Designing a nanobody against a DUF1330 domain-containing protein

A loop glutamate, able to accept hydrogen bonds from several directions, marked the binding site on this DUF1330 domain-containing protein from Pseudomonadota. Nearby, a helix and several strands formed a hydrophobic pocket bordered by arginines.

Target sequence: MPAYVIGEVKILKPDELGAYGRMVAEAVARYGGRYLARGAEPFVFEGGPAHNVLLIEFPDGETARKWYASPEYQAAKKLREGKTNLRLCVIEP

Starting nanobody: QLQLVESGGGLVQAGGSMRLSCAASRNIANSFMGWHRQAPGKQRELVAKISRYSTYYADSVKGRFTISRDNTKNTVYLQMNSLKVEDTAVYYCAASTNVFEWDYWGQGTQVTVSS

Backbone model:
């Protein structure tokens, strides 16, 4: 059953994230994931303010967790330090 | 492939107004669209951004510049009012479906504000 990584990202330094964006996309692809949203702007019904939404589908929750722990993703994560505020989780509906 | 073509730049007196246009070669309704500028000797900076539901402006242009778009014409505009000599730069239109980077860029249009 697919697992879904959900992110809420606030961009602090909008011109400094290109290298991160490329590296995380490579890591997602390496682990069989695909983006359903790469920072989509939500329409807020309640509970604002909102941030941009990341949505990534993985083959299963084990694979999503392997991706997060991977050297590839962890290297990408260093490139966004101080440049975003990010909440990131996975669900296995 | 998305192509972006800017127009409307030129010479203007300080205090004046100018409107830039950016024509896209295909539908931009689901894209982040932005105007960037690069002054001589400076790094390129984001000036204004428009998304489906919101806009962003750099502090240096708030209250003076307005970004808008017409999705039926696949065109983005930058209305620049109360222009200052400091606004002199090459202005670039950019587009992306990805919040982390700009995928497509125009060739730029020169805006020169004389005192």
């Amino acid at each position: 059953m697919p697992a879904y990584v959900i992110g809420e990202v606030k961009i602090l330094k909008p011109d400094e994230l290109g290298a991160y964006g490329r590296m995380v996309a490579e890591a997602v692809a390496r682990y069989g994931g695909r983006y359903l949203a790469r920072g989509a702007e939500p329409f807020v019904f309640e509970g604002g303010p909102a941030h941009n939404v990341l949505l990534i589908e993985f083959p299963d929750g084990e694979t999503a967790r392997k991706w997060y722990a991977s050297p590839e993703y962890q290297a990408a994560k260093k490139l966004r330090e101080g440049k975003t505020n990010l909440r990131l989780c996975v669900i296995e509906p | 492939q998305l192509q972006l073509v800017e127009s409307g730049g030129g010479l203007v007196q300080a205090g004046g107004s100018m409107r830039l246009s950016c024509a896209a070669s295909r539908n931009i309704a689901n894209s982040f669209m932005g105007w960037h500028r690069q002054a001589p000797g400076k790094q390129r900076e984001l000036v204004a951004k428009i998304s489906r539901y919101s806009t962003y402006y750099a502090d240096s242009v708030k209250g003076r510049f307005t970004i808008s778009r017409d999705n039926t014409k696949n065109t983005v505009y930058l209305q620049m009012n109360s222009l200052k000599v400091e606004d002199t730069a090459v202005y670039y239109c950019a587009a992306s479906t990805n919040v982390f980077e700009w995928d497509y860029w125009g060739q730029g249009t020169q805006v020169t504000v004389s005192s």

Numbering runs sequentially along each chain, not by an antibody scheme, and every swap was in the binder. Initially, CDR2 met the glutamate, target E41, while CDR3 occupied the pocket. All structures and binding effects here were computed, and experiments might show otherwise.

Round 1. The swaps were S51→G, Y53→R and T97→D. S51 had hydrogen-bonded to target E41, Y53 had lain along target E41, P42 and F43, and T97 had grazed target R38. The result was a predicted gain, and this became the working design. R53 added a hydrogen bond to the target E41 backbone, and its charge may have suited that acid, though no swap was isolated.

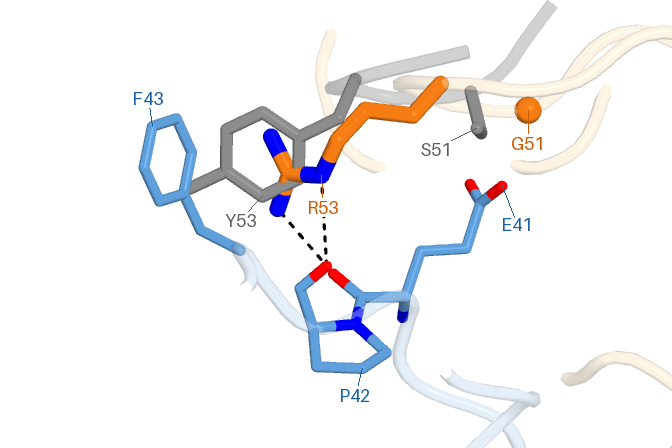
Y53→R and S51→G, with old side chains gray, new ones orange, and target E41, P42 and F43 blue. Dashes in these pictures mark polar contacts in a single prediction; only those that persist from model to model count as bonds in the text.

Round 2. R52→L and R53→Y changed two partners of target E41, while V99→Q replaced a valine touching target I11 and G39. The variant was predicted to bind far more weakly. Q99 hydrogen-bonded to target N52 but lost valine's contacts, including its backbone bond to target R38, suggesting that a polar side chain fitted poorly.

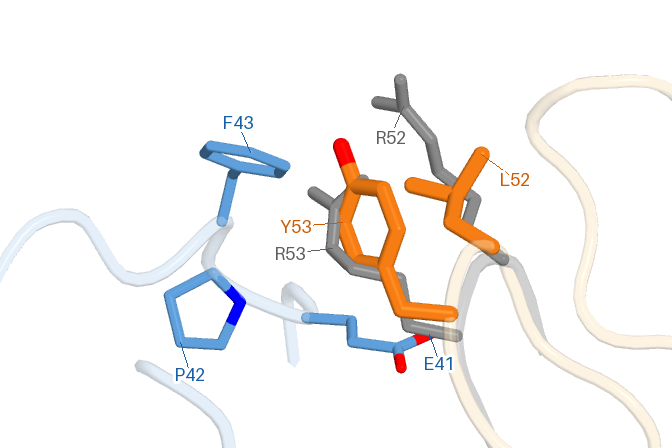
R53→Y and R52→L beside target E41, P42 and F43.

Round 3. F32→I replaced a ring resting on target G39 and E41, and G51→A added a methyl near that glutamate. The predicted loss was large. I32 made no lasting contact, perhaps lacking the ring's reach, although alanine may also have strained CDR2.

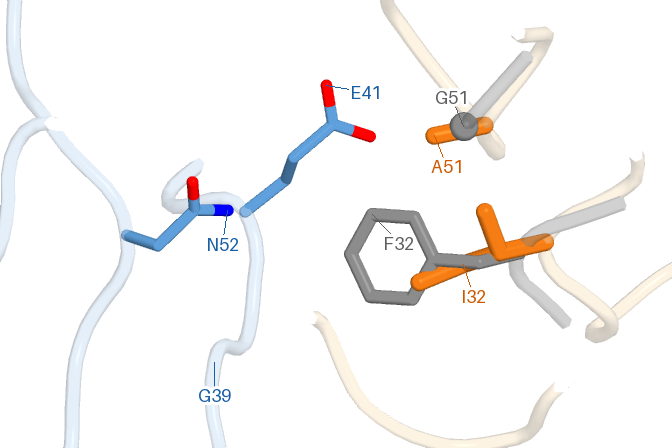
F32→I and G51→A with target G39, E41 and N52.

Round 4. R52→K accompanied E101→W. R52 had bonded to target E41 through its backbone, while E101 had touched target R22 and paired with target R38. The variant outperformed the working design in silico and replaced it. K52 kept the bond, and W101 spread across target G21, R22, A25 and R38, plausibly burying more surface.

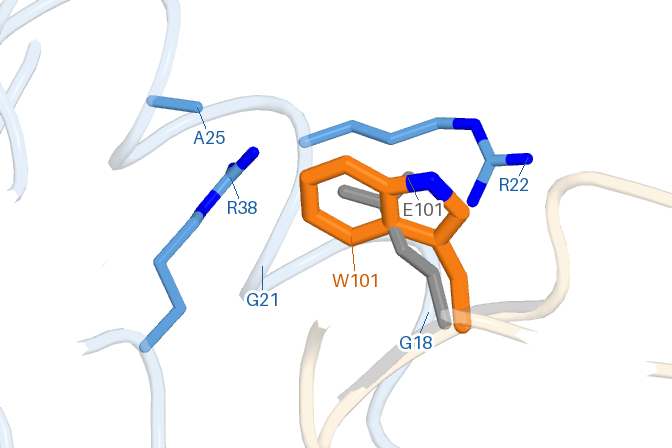
E101→W among target G21, R22, A25 and R38.

Round 5. S54→M, Y56→F and W101→Y altered contacts with target E41, P14 and the arginine-lined rim, respectively. Predicted binding was about the same, and the working design stood. M54 lost serine's side-chain hydrogen bond while Y101 gained one to target R38, possibly an even trade.

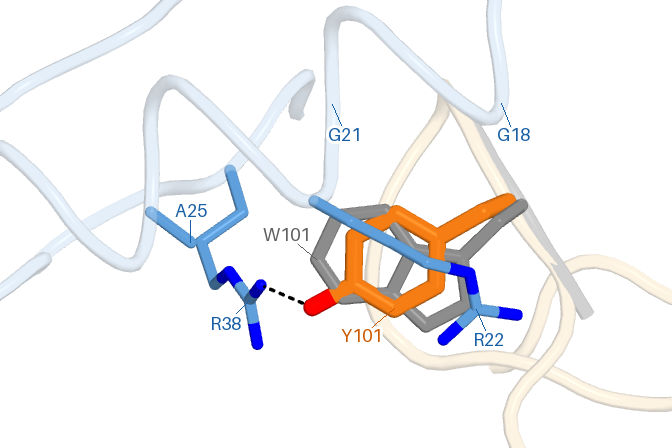
W101→Y near target G18, G21, R22 and R38.

Round 6. D97→V, F100→N and W101→Q came together. D97 had skimmed target R38, F100 had nestled among target I11, L17, Y20, G21 and L54, and W101 had covered the rim. The predicted effect was strongly negative, with no reliable binding pose. Small, polar asparagine was probably a poor filling for the hydrophobic pocket.

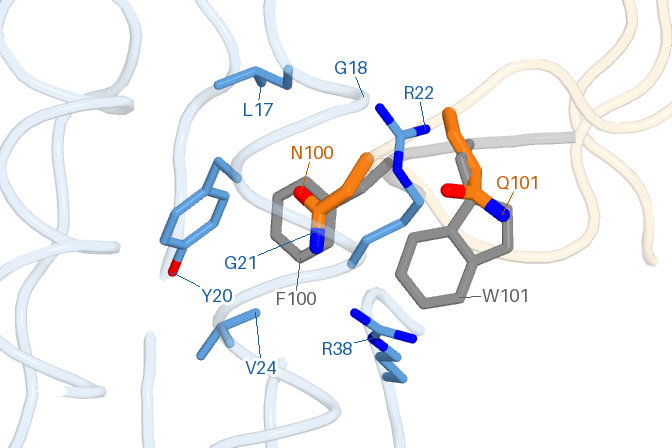
F100→N and W101→Q with target L17, Y20, G21 and R22.

Round 7. G51→S and R53→Y restored starting residues beside target E41, as W101→E did on the rim. Together they were predicted to diminish binding sharply. S51 bonded to target E41 and E101 paired with target R22, but binder F32, L46 and Y56 lost packing, hinting at a less favorable seating.

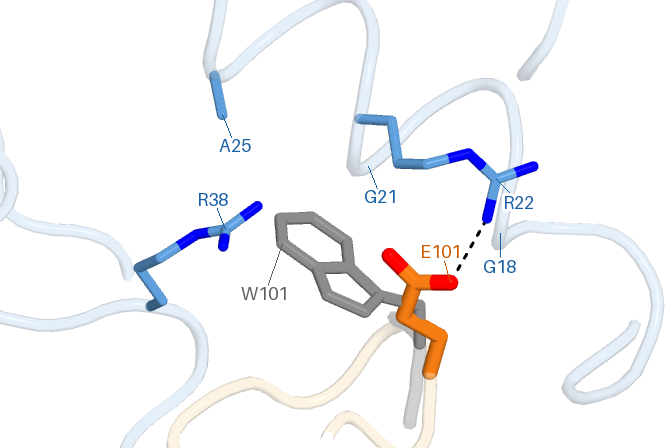
W101→E near target G18, R22 and R38.

Round 8. G51→S, K52→R and R53→Y rebuilt the starting CDR2 around target E41, leaving W101 in place. This underperformed badly in silico. S51 regained its hydrogen bond, but R53's extra bond vanished and binder F32 left the glutamate. The shared swaps at 51 and 53 therefore seemed the likeliest cause here and in round 7.

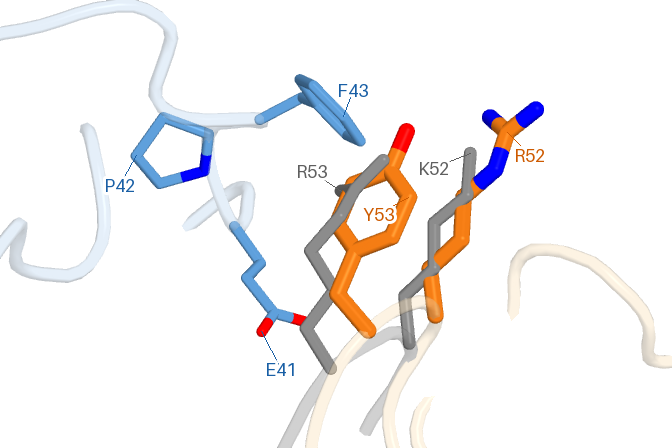
R53→Y and K52→R beside target E41, P42 and F43.

Round 9. F32→L and R53→K changed residues contacting target E41, and V99→Q changed one seated against target I11, G39 and N52. A large predicted loss followed, and the complex could not be modelled confidently. Each position had featured in an earlier loss, so the cause remained unresolved.

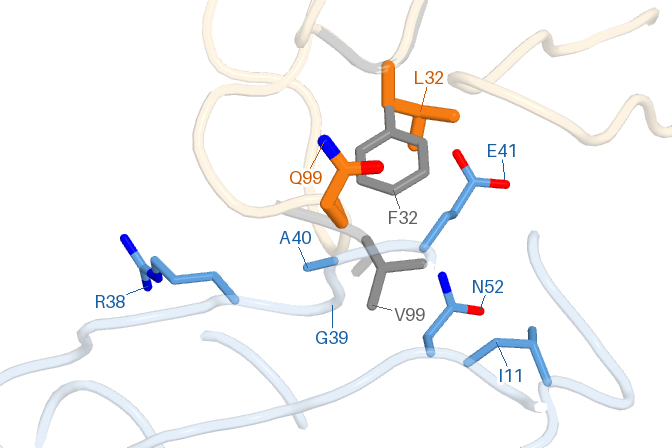
V99→Q and F32→L, overlaid on the earlier design's pose, with target I11, G39, E41 and N52.

Round 10. S54→T, N98→Q and W101→D altered residues touching target E41, R38 and the wider rim, respectively. The predicted effect was roughly neutral, and none was kept. T54 and Q98 preserved their predecessors' contacts. D101 touched target G18 and formed a salt bridge with target R22, which may have offset tryptophan's lost packing.

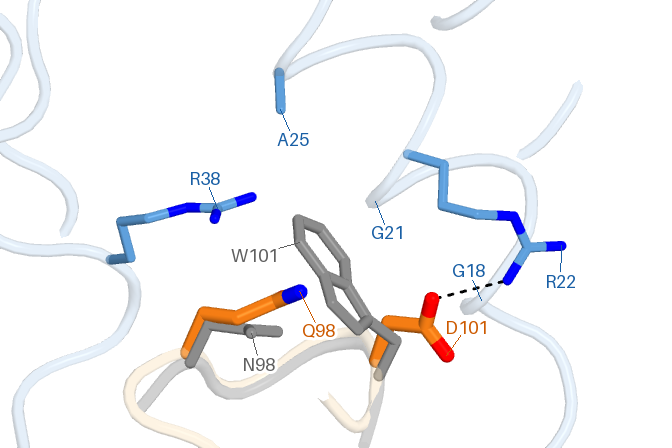
W101→D and N98→Q near target G18, R22 and R38.

Round 11. Y56→L replaced a ring lying on target P14, and V99→P replaced the backbone partner of target R38. The variant was predicted to bind more weakly. Both new side chains kept the old packing, but the bond to target R38 disappeared, probably because proline has no amide hydrogen to donate.

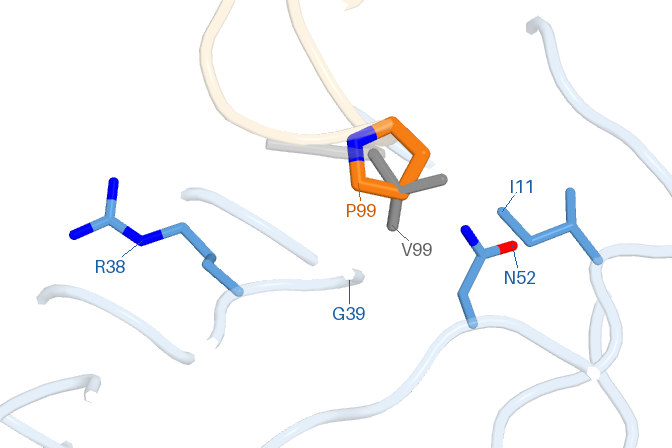
V99→P among target I11, R38, G39 and N52.

Round 12. The swaps were R53→K, D97→N and V99→L. R53 had leaned on target P42 and F43, D97 had brushed target R38, and V99 had sat against target I11. Though conservative, they brought a large predicted loss. L99 kept valine's contacts, whereas K53 retained its hydrogen bonds but left target P42 and F43. Arginine's flat head may have mattered, as may leucine's bulk.

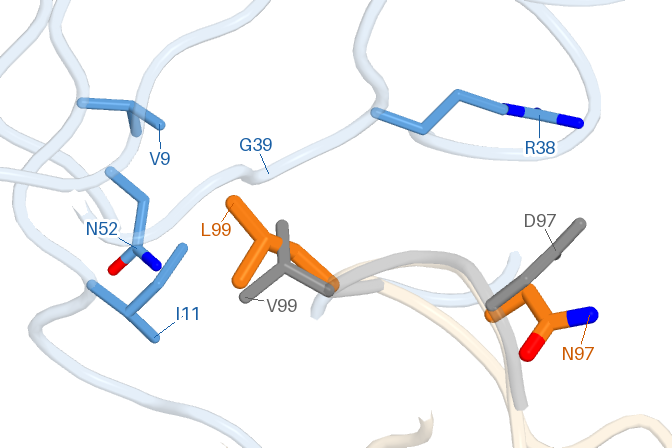
V99→L and D97→N with target I11, R38, G39 and N52.

Round 13. K52→Y, N98→D and F100→M changed contacts with target E41, R38 and the pocket, respectively. Predicted binding was far weaker, and no dependable pose emerged. Flexible methionine may have filled the pocket less well than a ring, but there were no contacts to confirm this.

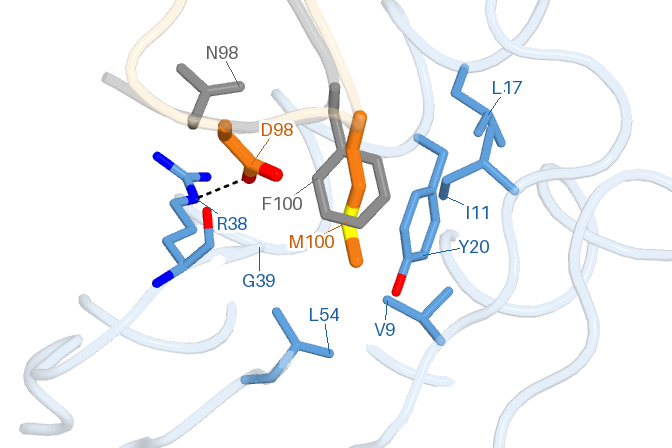
F100→M and N98→D with target I11, L17, Y20, R38 and L54.

Round 14. R53→N and S54→H changed hydrogen-bond partners of target E41, and Y56→W enlarged the ring on target P14. The variant underperformed by a wide margin in silico. H54 and W56 held the old contacts, but N53 kept only its backbone bond, suggesting it was too short to reach target P42 and F43.

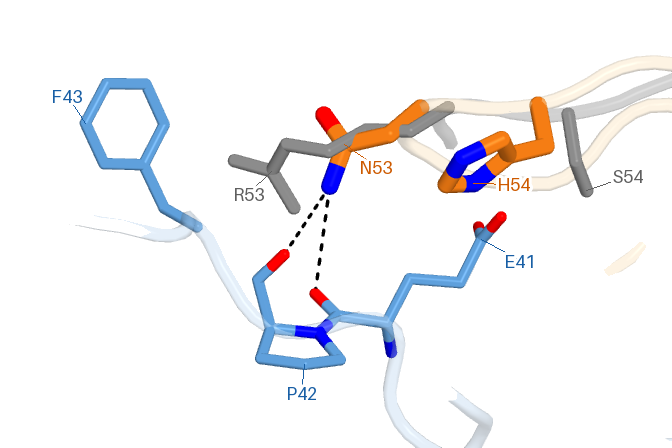
R53→N and S54→H beside target E41, P42 and F43.

Round 15. G51→Y, N98→Y and W101→D were combined. G51 had scarcely met target E41, N98 had rested on target R38, and W101 had spanned the rim. The predicted effect was strongly negative. Y98 gained contacts and D101 paired with target R22, but binder K52 and R53 lost their backbone bonds to target E41. Bulky Y51 had probably wedged CDR2 away.

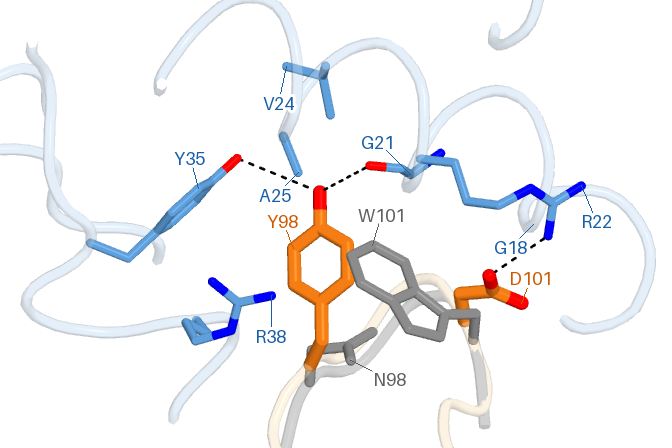
W101→D and N98→Y near target G21, R22, Y35 and R38.

Round 16. N98→Y and W101→D were tried again on the rim, now with D97→W at a position only glancing target R38. This set was predicted to boost binding and was carried forward. Y98 lay against target G21, Y35 and R38 and hydrogen-bonded to that glycine's backbone, while D101 bridged to target R22. These contacts probably helped once CDR2 was undisturbed. W97 hardly met the target, so contacts did not explain any part it played.

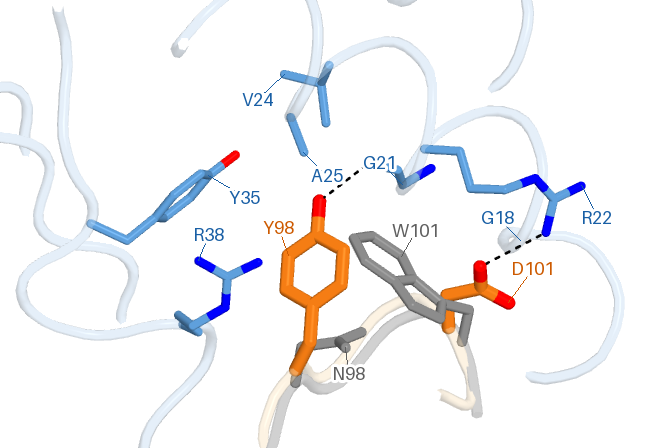
W101→D and N98→Y with target G18, G21, R22, Y35 and R38.

Round 17. G51→N and K52→Y altered residues beside target E41, and V99→L enlarged the one against target I11, G39 and N52. The predicted loss was large, and the binder's placement was uncertain. Crowding at either site was possible but unproven.

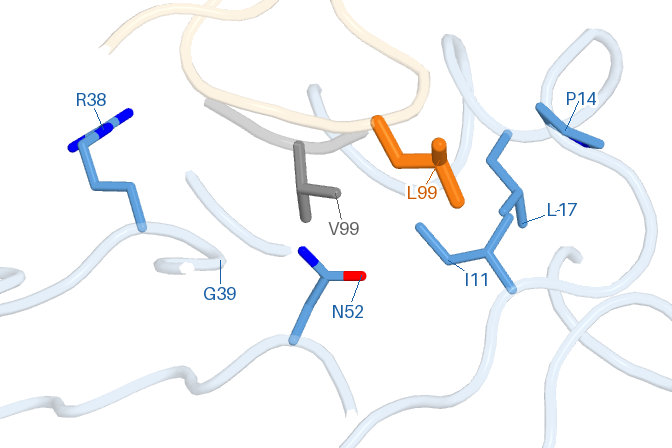
V99→L, overlaid on the earlier design's pose, with target I11, R38, G39 and N52.

The best design came from round 16 and was predicted to bind far more tightly than the start, with a confidently modelled interface. It carried S51→G, R52→K, Y53→R, T97→W, N98→Y and E101→D.

Final nanobody: QLQLVESGGGLVQAGGSMRLSCAASRNIANSFMGWHRQAPGKQRELVAKIGKRSTYYADSVKGRFTISRDNTKNTVYLQMNSLKVEDTAVYYCAASWYVFDWDYWGQGTQVTVSS

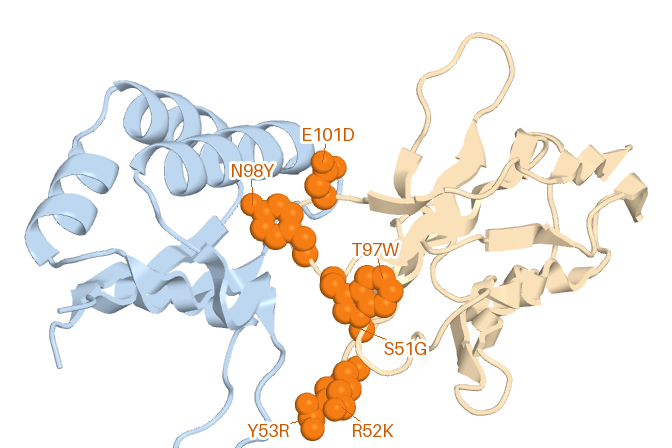
The final complex, with the target pale blue, the binder pale orange, and side chains that differ from the start as orange spheres.

The predictions favored a binder that held target E41 with the backbone of positions 52 to 54, supported by glycine at 51, arginine at 53 and an aromatic ring at 32. In CDR3 they favored compact V99, its backbone free to bond with target R38, and aromatic F100 in the hydrophobic pocket. On the rim, the best combination placed tyrosine at 98 and aspartate at 101 opposite target R22, although 101 also accepted aromatic rings. Since swaps came in groups, the things to avoid remained inferences: bulk at 51, replacements for arginine at 53, proline or larger side chains at 99, and loss of the ring at 32 or 100.